# Designing a minibinder against a phage tail fibre domain

An exposed β-strand poses a particular chemical problem: its backbone needs hydrogen-bond partners, while the side chains around it mix hydrocarbon with charge. The target here, a phage tail fibre protein N-terminal domain-containing protein, presented such a strand to a 76-residue minibinder.

Target sequence: MSVEKNKNVIITKKAREKLVKARAGAIQLPKIAGMAFGNGGVEADGTVKPPIDTQNGLTNELFRKEVDGYSFPADTTCRYECTLAENELVGEEISEIGLYDEEGDIVCIKTFMRKGKDDDVEQTYTLDDIF

Starting binder: MSPEDYNNYNMYLTIRRRRKRRGGRRREIIIRFYFSSGGEYYVTFQEDDKPPVRFQFKNEEDFEAFVELLERALRA

Structure prediction before any mutation:
Amino acid sequence: MSVEKNKNVIITKKAREKLVKARAGAIQLPKIAGMAFGNGGVEADGTVKPPIDTQNGLTNELFRKEVDGYSFPADTTCRYECTLAENELVGEEISEIGLYDEEGDIVCIKTFMRKGKDDDVEQTYTLDDIF
Amino acid sequence: MSPEDYNNYNMYLTIRRRRKRRGGRRREIIIRFYFSSGGEYYVTFQEDDKPPVRFQFKNEEDFEAFVELLERALRA
């Protein structure tokens, strides 16, 4: 029986390739460097768009920023946070986010309903990578 | 790690808005949205250091409808 899962998140094909190669010892797995933000996560009518399984980047990337840091809230969970300052992405409606590694490649993509970025707020995006 | 049948990422968004109120006292409103966190969908609201108020949703559709409505109301 297939459990119905959130179809709005993927691990990119490129990330899966790197994981397989790193497990085999062919490469070192690049570290997560930051988060990428975009506005291509929804259809024109506001419906959230599932990422395509073979997708290697955001649909419309607007901005990248290094993570504030990481932590381990559980034994097999790594938490990454990235804070958009009051003056960052002002006027944009964010609907997709991903982590990128030191080689600049997107490793995961999550889409969600639009969130407007006002000039008087900080927005902290937290992604828990759960194994 | 299984392919598309397992979502291995939970996301939440914390919005911090600090505003001066009449009389010069600052107020901070923190809104936190939980997306795909273990089958739970909720929003919390917290004013300054007061206890947060939590609204739980039974399913993703209701949560998304609420978030969309809230976003429109906040930007109106």
């Amino acid at each position: 029986m297939s459990v119905e899962k959130n179809k709005n998140v993927i691990i990119t094909k490129k990330a899966r390739e790197k994981l397989v190669k790193a497990r085999a010892g062919a490469i070192q797995l690049p570290k997560i460097a930051g988060m990428a933000f975009g506005n291509g996560g929804v259809e024109a009518d506001g419906t959230v768009k599932p990422p395509i399984d073979t997708q290697n980047g955001l649909t419309n990337e607007l901005f990248r920023k290094e993570v504030d840091g990481y932590s381990f809230p559980a034994d097999t969970t790594c938490r990454y946070e990235c804070t958009l300052a009051e003056n960052e992405l002002v006027g944009e409606e964010i609907s997709e986010i991903g982590l990128y590694d030191e080689e600049g490649d997107i490793v995961c993509i999550k889409t969600f309903m639009r969130k407007g970025k006002d000039d008087d707020v900080e927005q902290t995006y937290t992604l828990d990578d759960i194994f | 790690m299984s392919p598309e049948d397992y979502n291995n990422y939970n996301m939440y968004l914390t919005i911090r808005r600090r505003r001066k109120r009449r009389g010069g006292r600052r107020r901070e409103i923190i809104i936190r949205f939980y997306f795909s966190s273990g089958g739970e969908y909720y929003v919390t609201f917290q004013e300054d250091d007061k206890p947060p108020v939590r609204f739980q949703f039974k399913n993703e559709e209701d949560f998304e409808a609420f978030v969309e409505l809230l976003e429109r109301a906040l930007r109106a």

The binder's first strand paired with the target from Glu122 to Ile130, while its second strand and helix lay against target residues between Lys110 and Asp118. Every structure and effect described here was computed, and none was measured. Each candidate was built on the incumbent, the leading design at that point, and compared with it. Substitutions always refer to the binder.

## 1. Y9K/N10I/M11H/E71W

Binder Tyr9 touched target Val9, Cys108 and Asp129, and Asn10 paired with target Asp128. Met11 lay among target Ile97, Lys110, Phe112 and Leu127, while Glu71 met target Lys115 and Gly116. The calculation disfavored the candidate. No reliable pose emerged, so the cause was unclear, although polar groups at 9 and 11 may have suited their largely nonpolar surroundings poorly.

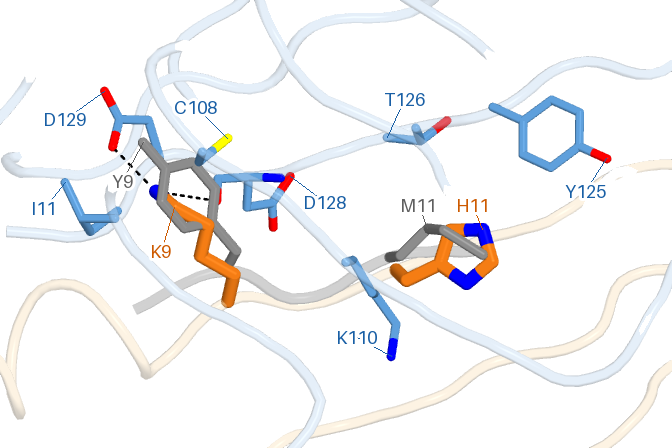
Y9K and M11H near target Cys108, Lys110 and Asp129, with old side chains gray, new ones orange and target residues blue. In every panel, a dashed line is a polar contact in that particular model; only those that persist from model to model count as bonds in the text.

## 2. F35W

Binder Phe35 rested against target Lys110 and Met113. The predicted effect was positive, and the candidate became the incumbent. Trp35 touched target Lys110 and Lys115, and binder Arg18 gained a backbone hydrogen bond to target Asp120. The broad indole ring probably offered a better surface for the lysines' hydrocarbon stems.

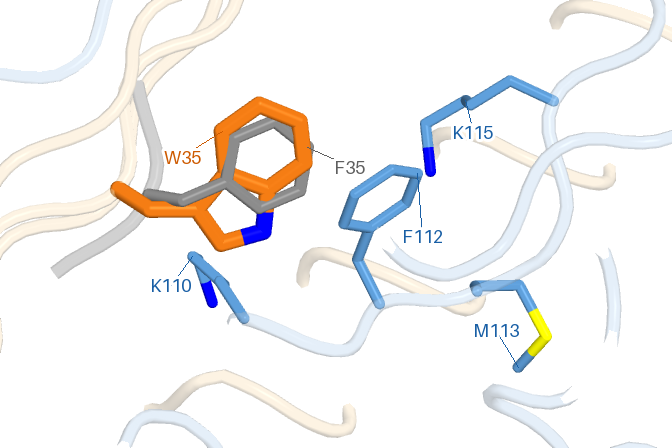
F35W beside target Lys110, Phe112, Met113 and Lys115.

## 3. N10T/Y12E

Binder Asn10 and Tyr12 paired with target Asp128 and Thr126, and also leaned on those residues and Ile130. The calculation was indifferent, and the incumbent stayed. Both replacements kept the backbone bonds but shed the other contacts, suggesting that the main chain mattered most here.

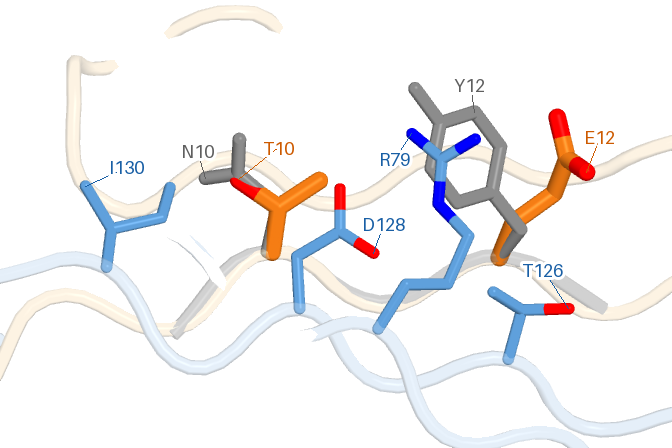
N10T and Y12E near target Arg79, Thr126, Asp128 and Ile130.

## 4. N7H/F45V

Binder Asn7 hydrogen-bonded to the backbone of target Val9 and Ile11; Phe45 had no persistent target contact. This pair was favored by the calculation and carried forward. His7 lay against target Ile11 and Phe131 and hydrogen-bonded to Asp129, while Val45 stayed off the interface. Imidazole's combination of flat face and polar edge plausibly suited this mixed patch, though neither substitution was tested alone.

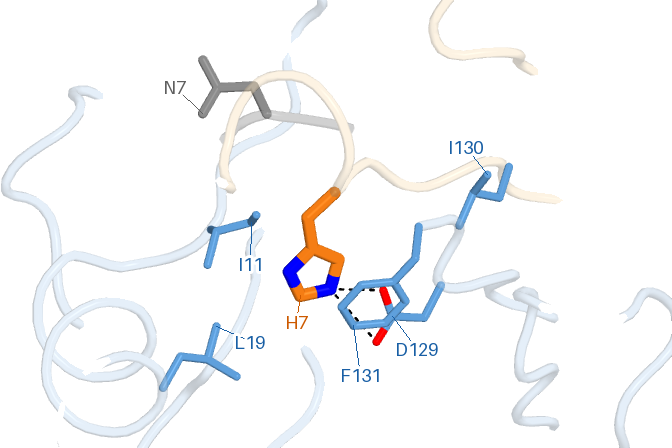
N7H near target Ile11, Asp129 and Phe131, with the old binder superposed on the new pose.

## 5. E4D/N8R/Y9I/E64D

Binder Glu4 had no regular partner, Asn8 paired with target Ile130, and Glu64 touched target Met113. Tyr9 contacted target Val9, Ile11 and Cys108 and hydrogen-bonded to Asp129. The predicted effect was positive, and all four were retained.

Ile9 kept the same neighbors without the hydrogen bond, and Arg8 added packing against target Ile130. Asp4 only grazed the target, and Asp64 still met its Met113. Binder Glu68 and Arg75 gained salt bridges to target Arg114 and Glu93. Isoleucine, compact and comfortable in a strand, may have helped, but credit could not be divided.

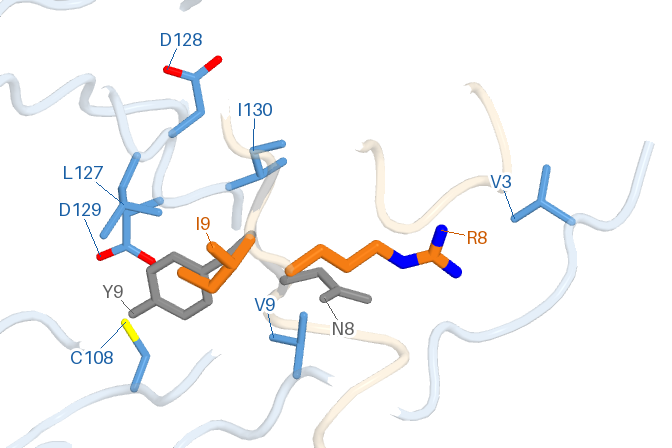
Y9I and N8R near target Val9, Cys108, Asp129 and Ile130.

## 6. I9M/Y12D/L13E/W35Y

Binder Ile9 occupied the patch around target Cys108, Tyr12 lay on target Thr126, Leu13 touched target Lys115, Gln123 and Tyr125, and Trp35 met target Lys110. The combination was disfavored. Met9 lost target Ile11 and Asp129, and Asp12 kept only its backbone bond. Glu13 formed a salt bridge and Tyr35 a hydrogen bond, both with target Lys115, but these apparently did not repay the altered packing.

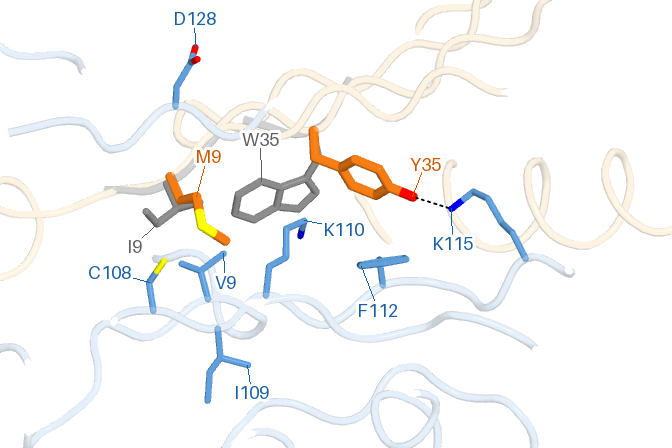
I9M and W35Y near target Val9, Cys108, Lys110 and Lys115.

## 7. I31M

Binder Ile31, in the second strand, made no lasting contact with the target. The predicted effect was neutral, and isoleucine was kept. Methionine likewise found no partner, which probably explained the indifference.

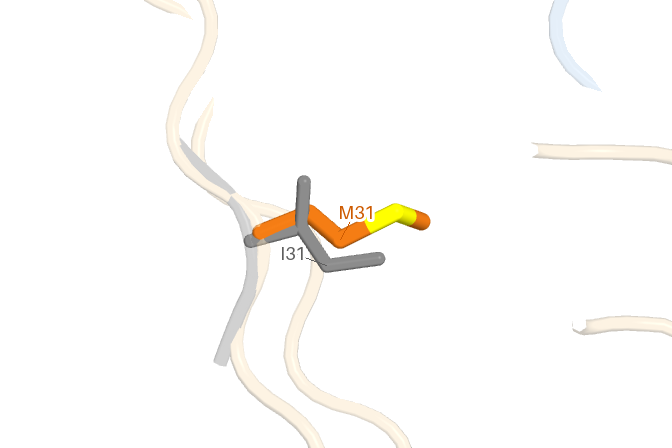
I31M, with no target residue close enough to be drawn.

## 8. I9Y/W35F/S37A/G38L

Binder Ile9 touched target Val9, Ile11, Cys108 and Asp129, and Trp35 touched target Lys110; loop residues Ser37 and Gly38 brushed the target's N-terminus. The calculation strongly disfavored this candidate. Tyr9 traded target Val9 for Leu99 and hydrogen-bonded to Asp129, Phe35 kept target Lys110, and Ala37 paired with target Asn6. Reversing F35W probably contributed, and leucine may have strained a loop that previously held glycine.

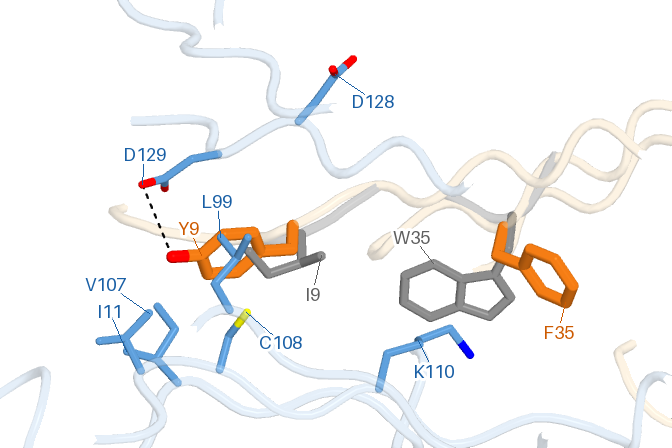
I9Y and W35F near target Ile11, Leu99, Cys108 and Lys110.

## 9. H7F/Y41N

Binder His7 contacted target Ile11, Asp129 and Phe131, while Tyr41 skimmed target Asn6. The predicted effect was negative. Phe7 reached target Leu19 but could not hydrogen-bond to Asp129, and Asn41 fell out of contact. The patch may need a polar edge on the ring, although Y41N could also have been responsible.

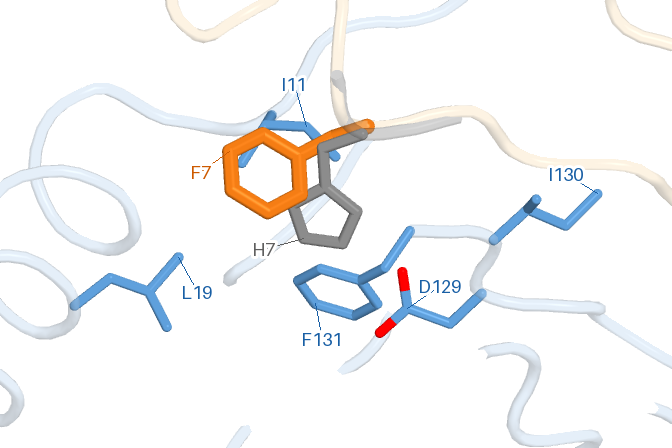
H7F near target Ile11, Leu19, Asp129 and Phe131.

## 10. Y12F/R16G/R18I/E60D

Binder Tyr12, Arg16 and Arg18 paired with target Thr126, Glu122 and Asp120, respectively, with Arg16 also forming a salt bridge. Glu60 hydrogen-bonded to target Asn6 and Asn8. The set was heavily disfavored. Phe12 preserved its contacts and Asp60 turned to target Lys7, but Gly16 lost the salt bridge and Ile18 the backbone bond. Together with glycine's flexibility, these losses may have frayed the strand's end.

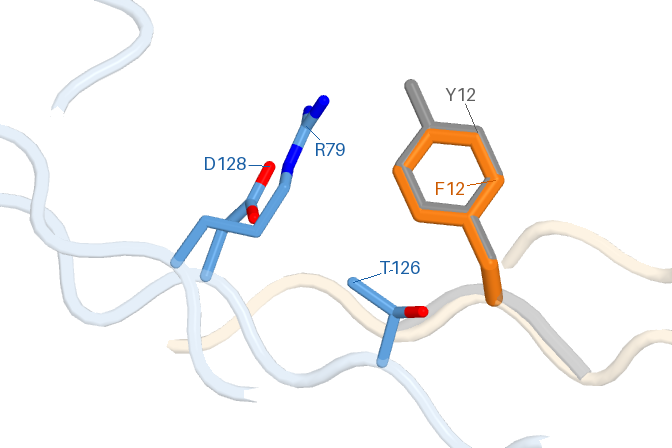
Y12F near target Arg79, Thr126 and Asp128.

## 11. I9N/R17Y

Binder Ile9 sat in its mostly nonpolar patch, and Arg17 formed salt bridges with target Asp118 and Asp120. The predicted effect was strongly negative. The pose shifted: Asn9 retained only target Ile11, Tyr17 touched target Val121 and Gln123 without the salt bridges, and binder His7 lost target Ile11 and Asp129. Both ends of the strand seemed to have lost an anchor.

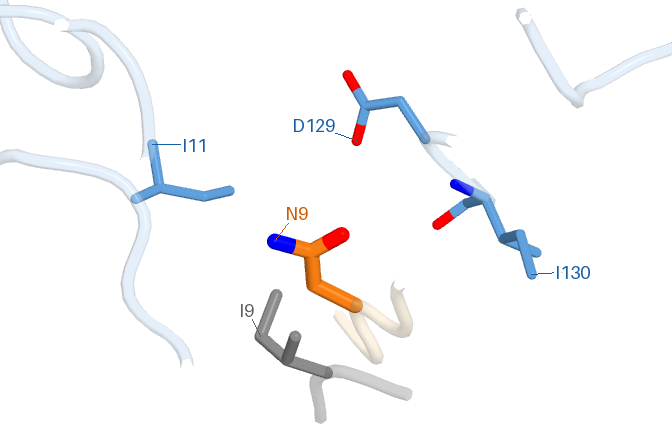
I9N near target Ile11, Asp129 and Ile130, with the old binder superposed on the new pose.

## 12. I9Y/D64Q

Binder Ile9 touched target Val9, Ile11, Cys108 and Asp129, and Asp64 touched target Met113. The calculation disfavored the pair. Tyr9 exchanged target Ile11 for Leu127, while Gln64 kept its partner. Binder Arg18 lost its backbone bond and Glu68 its salt bridge. The result was consistent with a preference for isoleucine at 9, without isolating it.

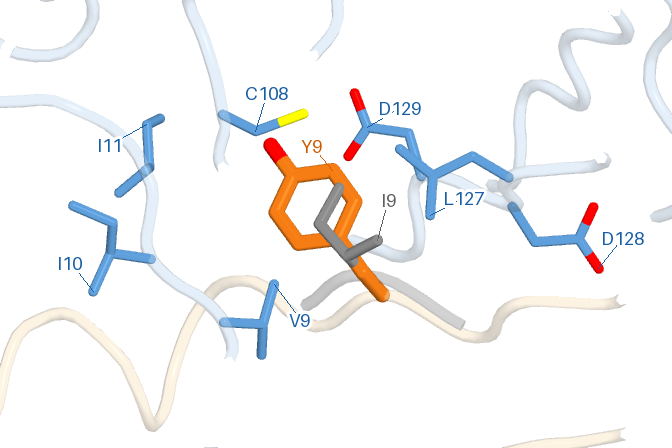
I9Y near target Val9, Ile11, Cys108 and Leu127.

## 13. P3A/W35Y

Binder Pro3 touched target Arg16, and Trp35 touched target Lys110. The predicted effect was negligible, leaving the incumbent in place. Ala3 lost contact, whereas Tyr35 lay against target Lys110 and Phe112 and hydrogen-bonded to Lys115. Tyrosine thus appeared tolerable, which suggested that other substitutions had caused candidate 6's decline.

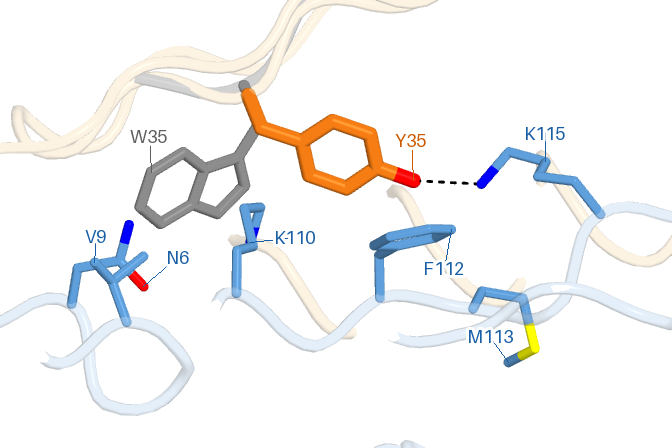
W35Y near target Lys110, Phe112 and Lys115.

## 14. M11I/R17D

Binder Met11 reached target Lys110, Phe112, Tyr125 and Leu127, and Arg17 engaged target Asp118 and Asp120. The calculation disfavored this pair by a wide margin. The shorter Ile11 missed both aromatic rings, and Asp17 held no contact, probably repelled by the target's aspartates. A new salt bridge from binder Arg19 to target Asp118 did not rescue the candidate.

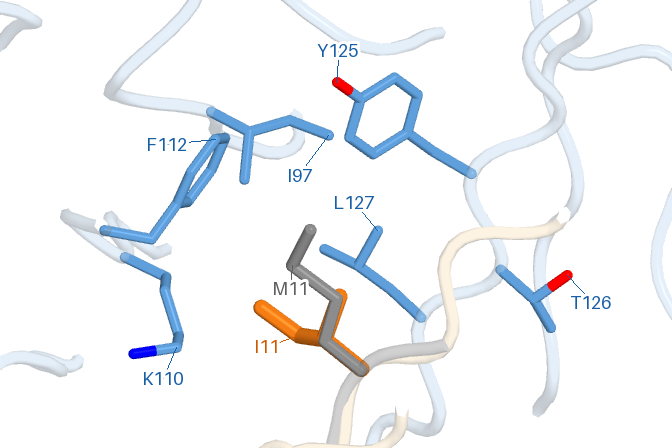
M11I near target Lys110, Phe112, Tyr125 and Leu127.

## 15. W35H/E71Y

Binder Trp35 rested on target Lys110, while Glu71 touched target Lys115 and hydrogen-bonded to the Gly116 backbone. A large negative effect was predicted. His35 replaced packing with hydrogen bonds to target Asn6 and Lys110. Tyr71 kept the glutamate's contacts and bonded to target Gln123, but binder Phe33 and Val67 lost target Lys115. The added polar bonds may have been poor compensation for nonpolar cover over the lysines.

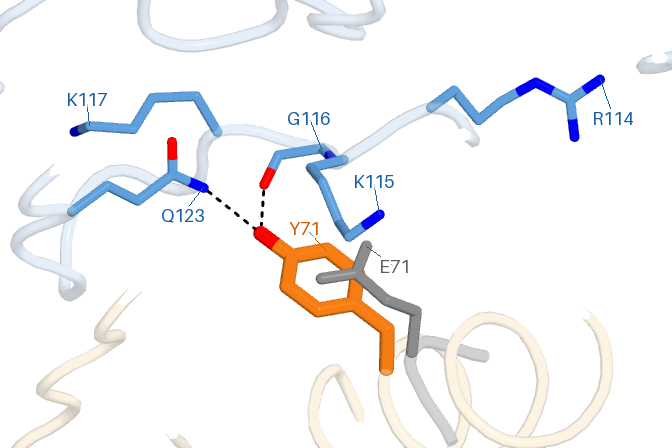
E71Y near target Lys115, Gly116 and Gln123.

## 16. F33L/Q46K

Binder Phe33 lay against target Lys115, and Gln46 had no stable target partner. The pair was favored by the calculation and adopted. Leu33 kept the lysine contact, Lys46 remained unengaged, and a few neighboring contacts disappeared. The contacts did not explain the gain.

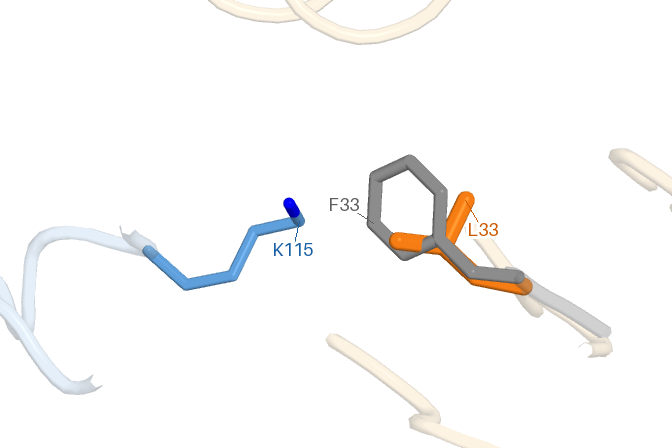
F33L beside target Lys115.

## What the target wants

Candidate 16 was the best design overall, strongly favored over the start and with a confidently predicted interface. It carried E4D/N7H/N8R/Y9I/F33L/F35W/F45V/Q46K/E64D.

Final binder: MSPDDYHRINMYLTIRRRRKRRGGRRREIIIRLYWSSGGEYYVTVKEDDKPPVRFQFKNEEDFDAFVELLERALRA

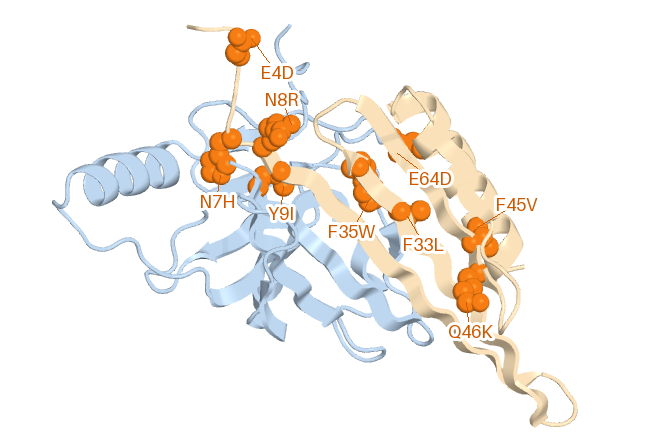
The final complex, with the target pale blue, the binder pale orange and side chains that differ from the start as orange spheres.

The predictions favored a continuous binder strand whose positions 8, 10, 12, 14 and 16 paired with the target backbone from Ile130 to Glu122. Side chains at 10 and 12 appeared replaceable. The intervening positions seemed more selective, although most evidence came from combined substitutions. Favored designs had histidine at 7 beside target Asp129, compact isoleucine at 9 near target Cys108, long methionine at 11 reaching target Phe112, and aliphatic residues at 13 and 15. Arginines at 17 and 75 complemented the acidic loop around target Asp118.

Over target Lys110 and Lys115, the calculation preferred tryptophan to phenylalanine at binder position 35, tolerated tyrosine there, and accepted leucine at 33. Features to avoid, on the evidence of the disfavored combinations, were polar or bulky replacements for binder Ile9, glycine within the pairing strand, loss of positive charge at 17, and hydrogen bonds gained at the expense of nonpolar packing.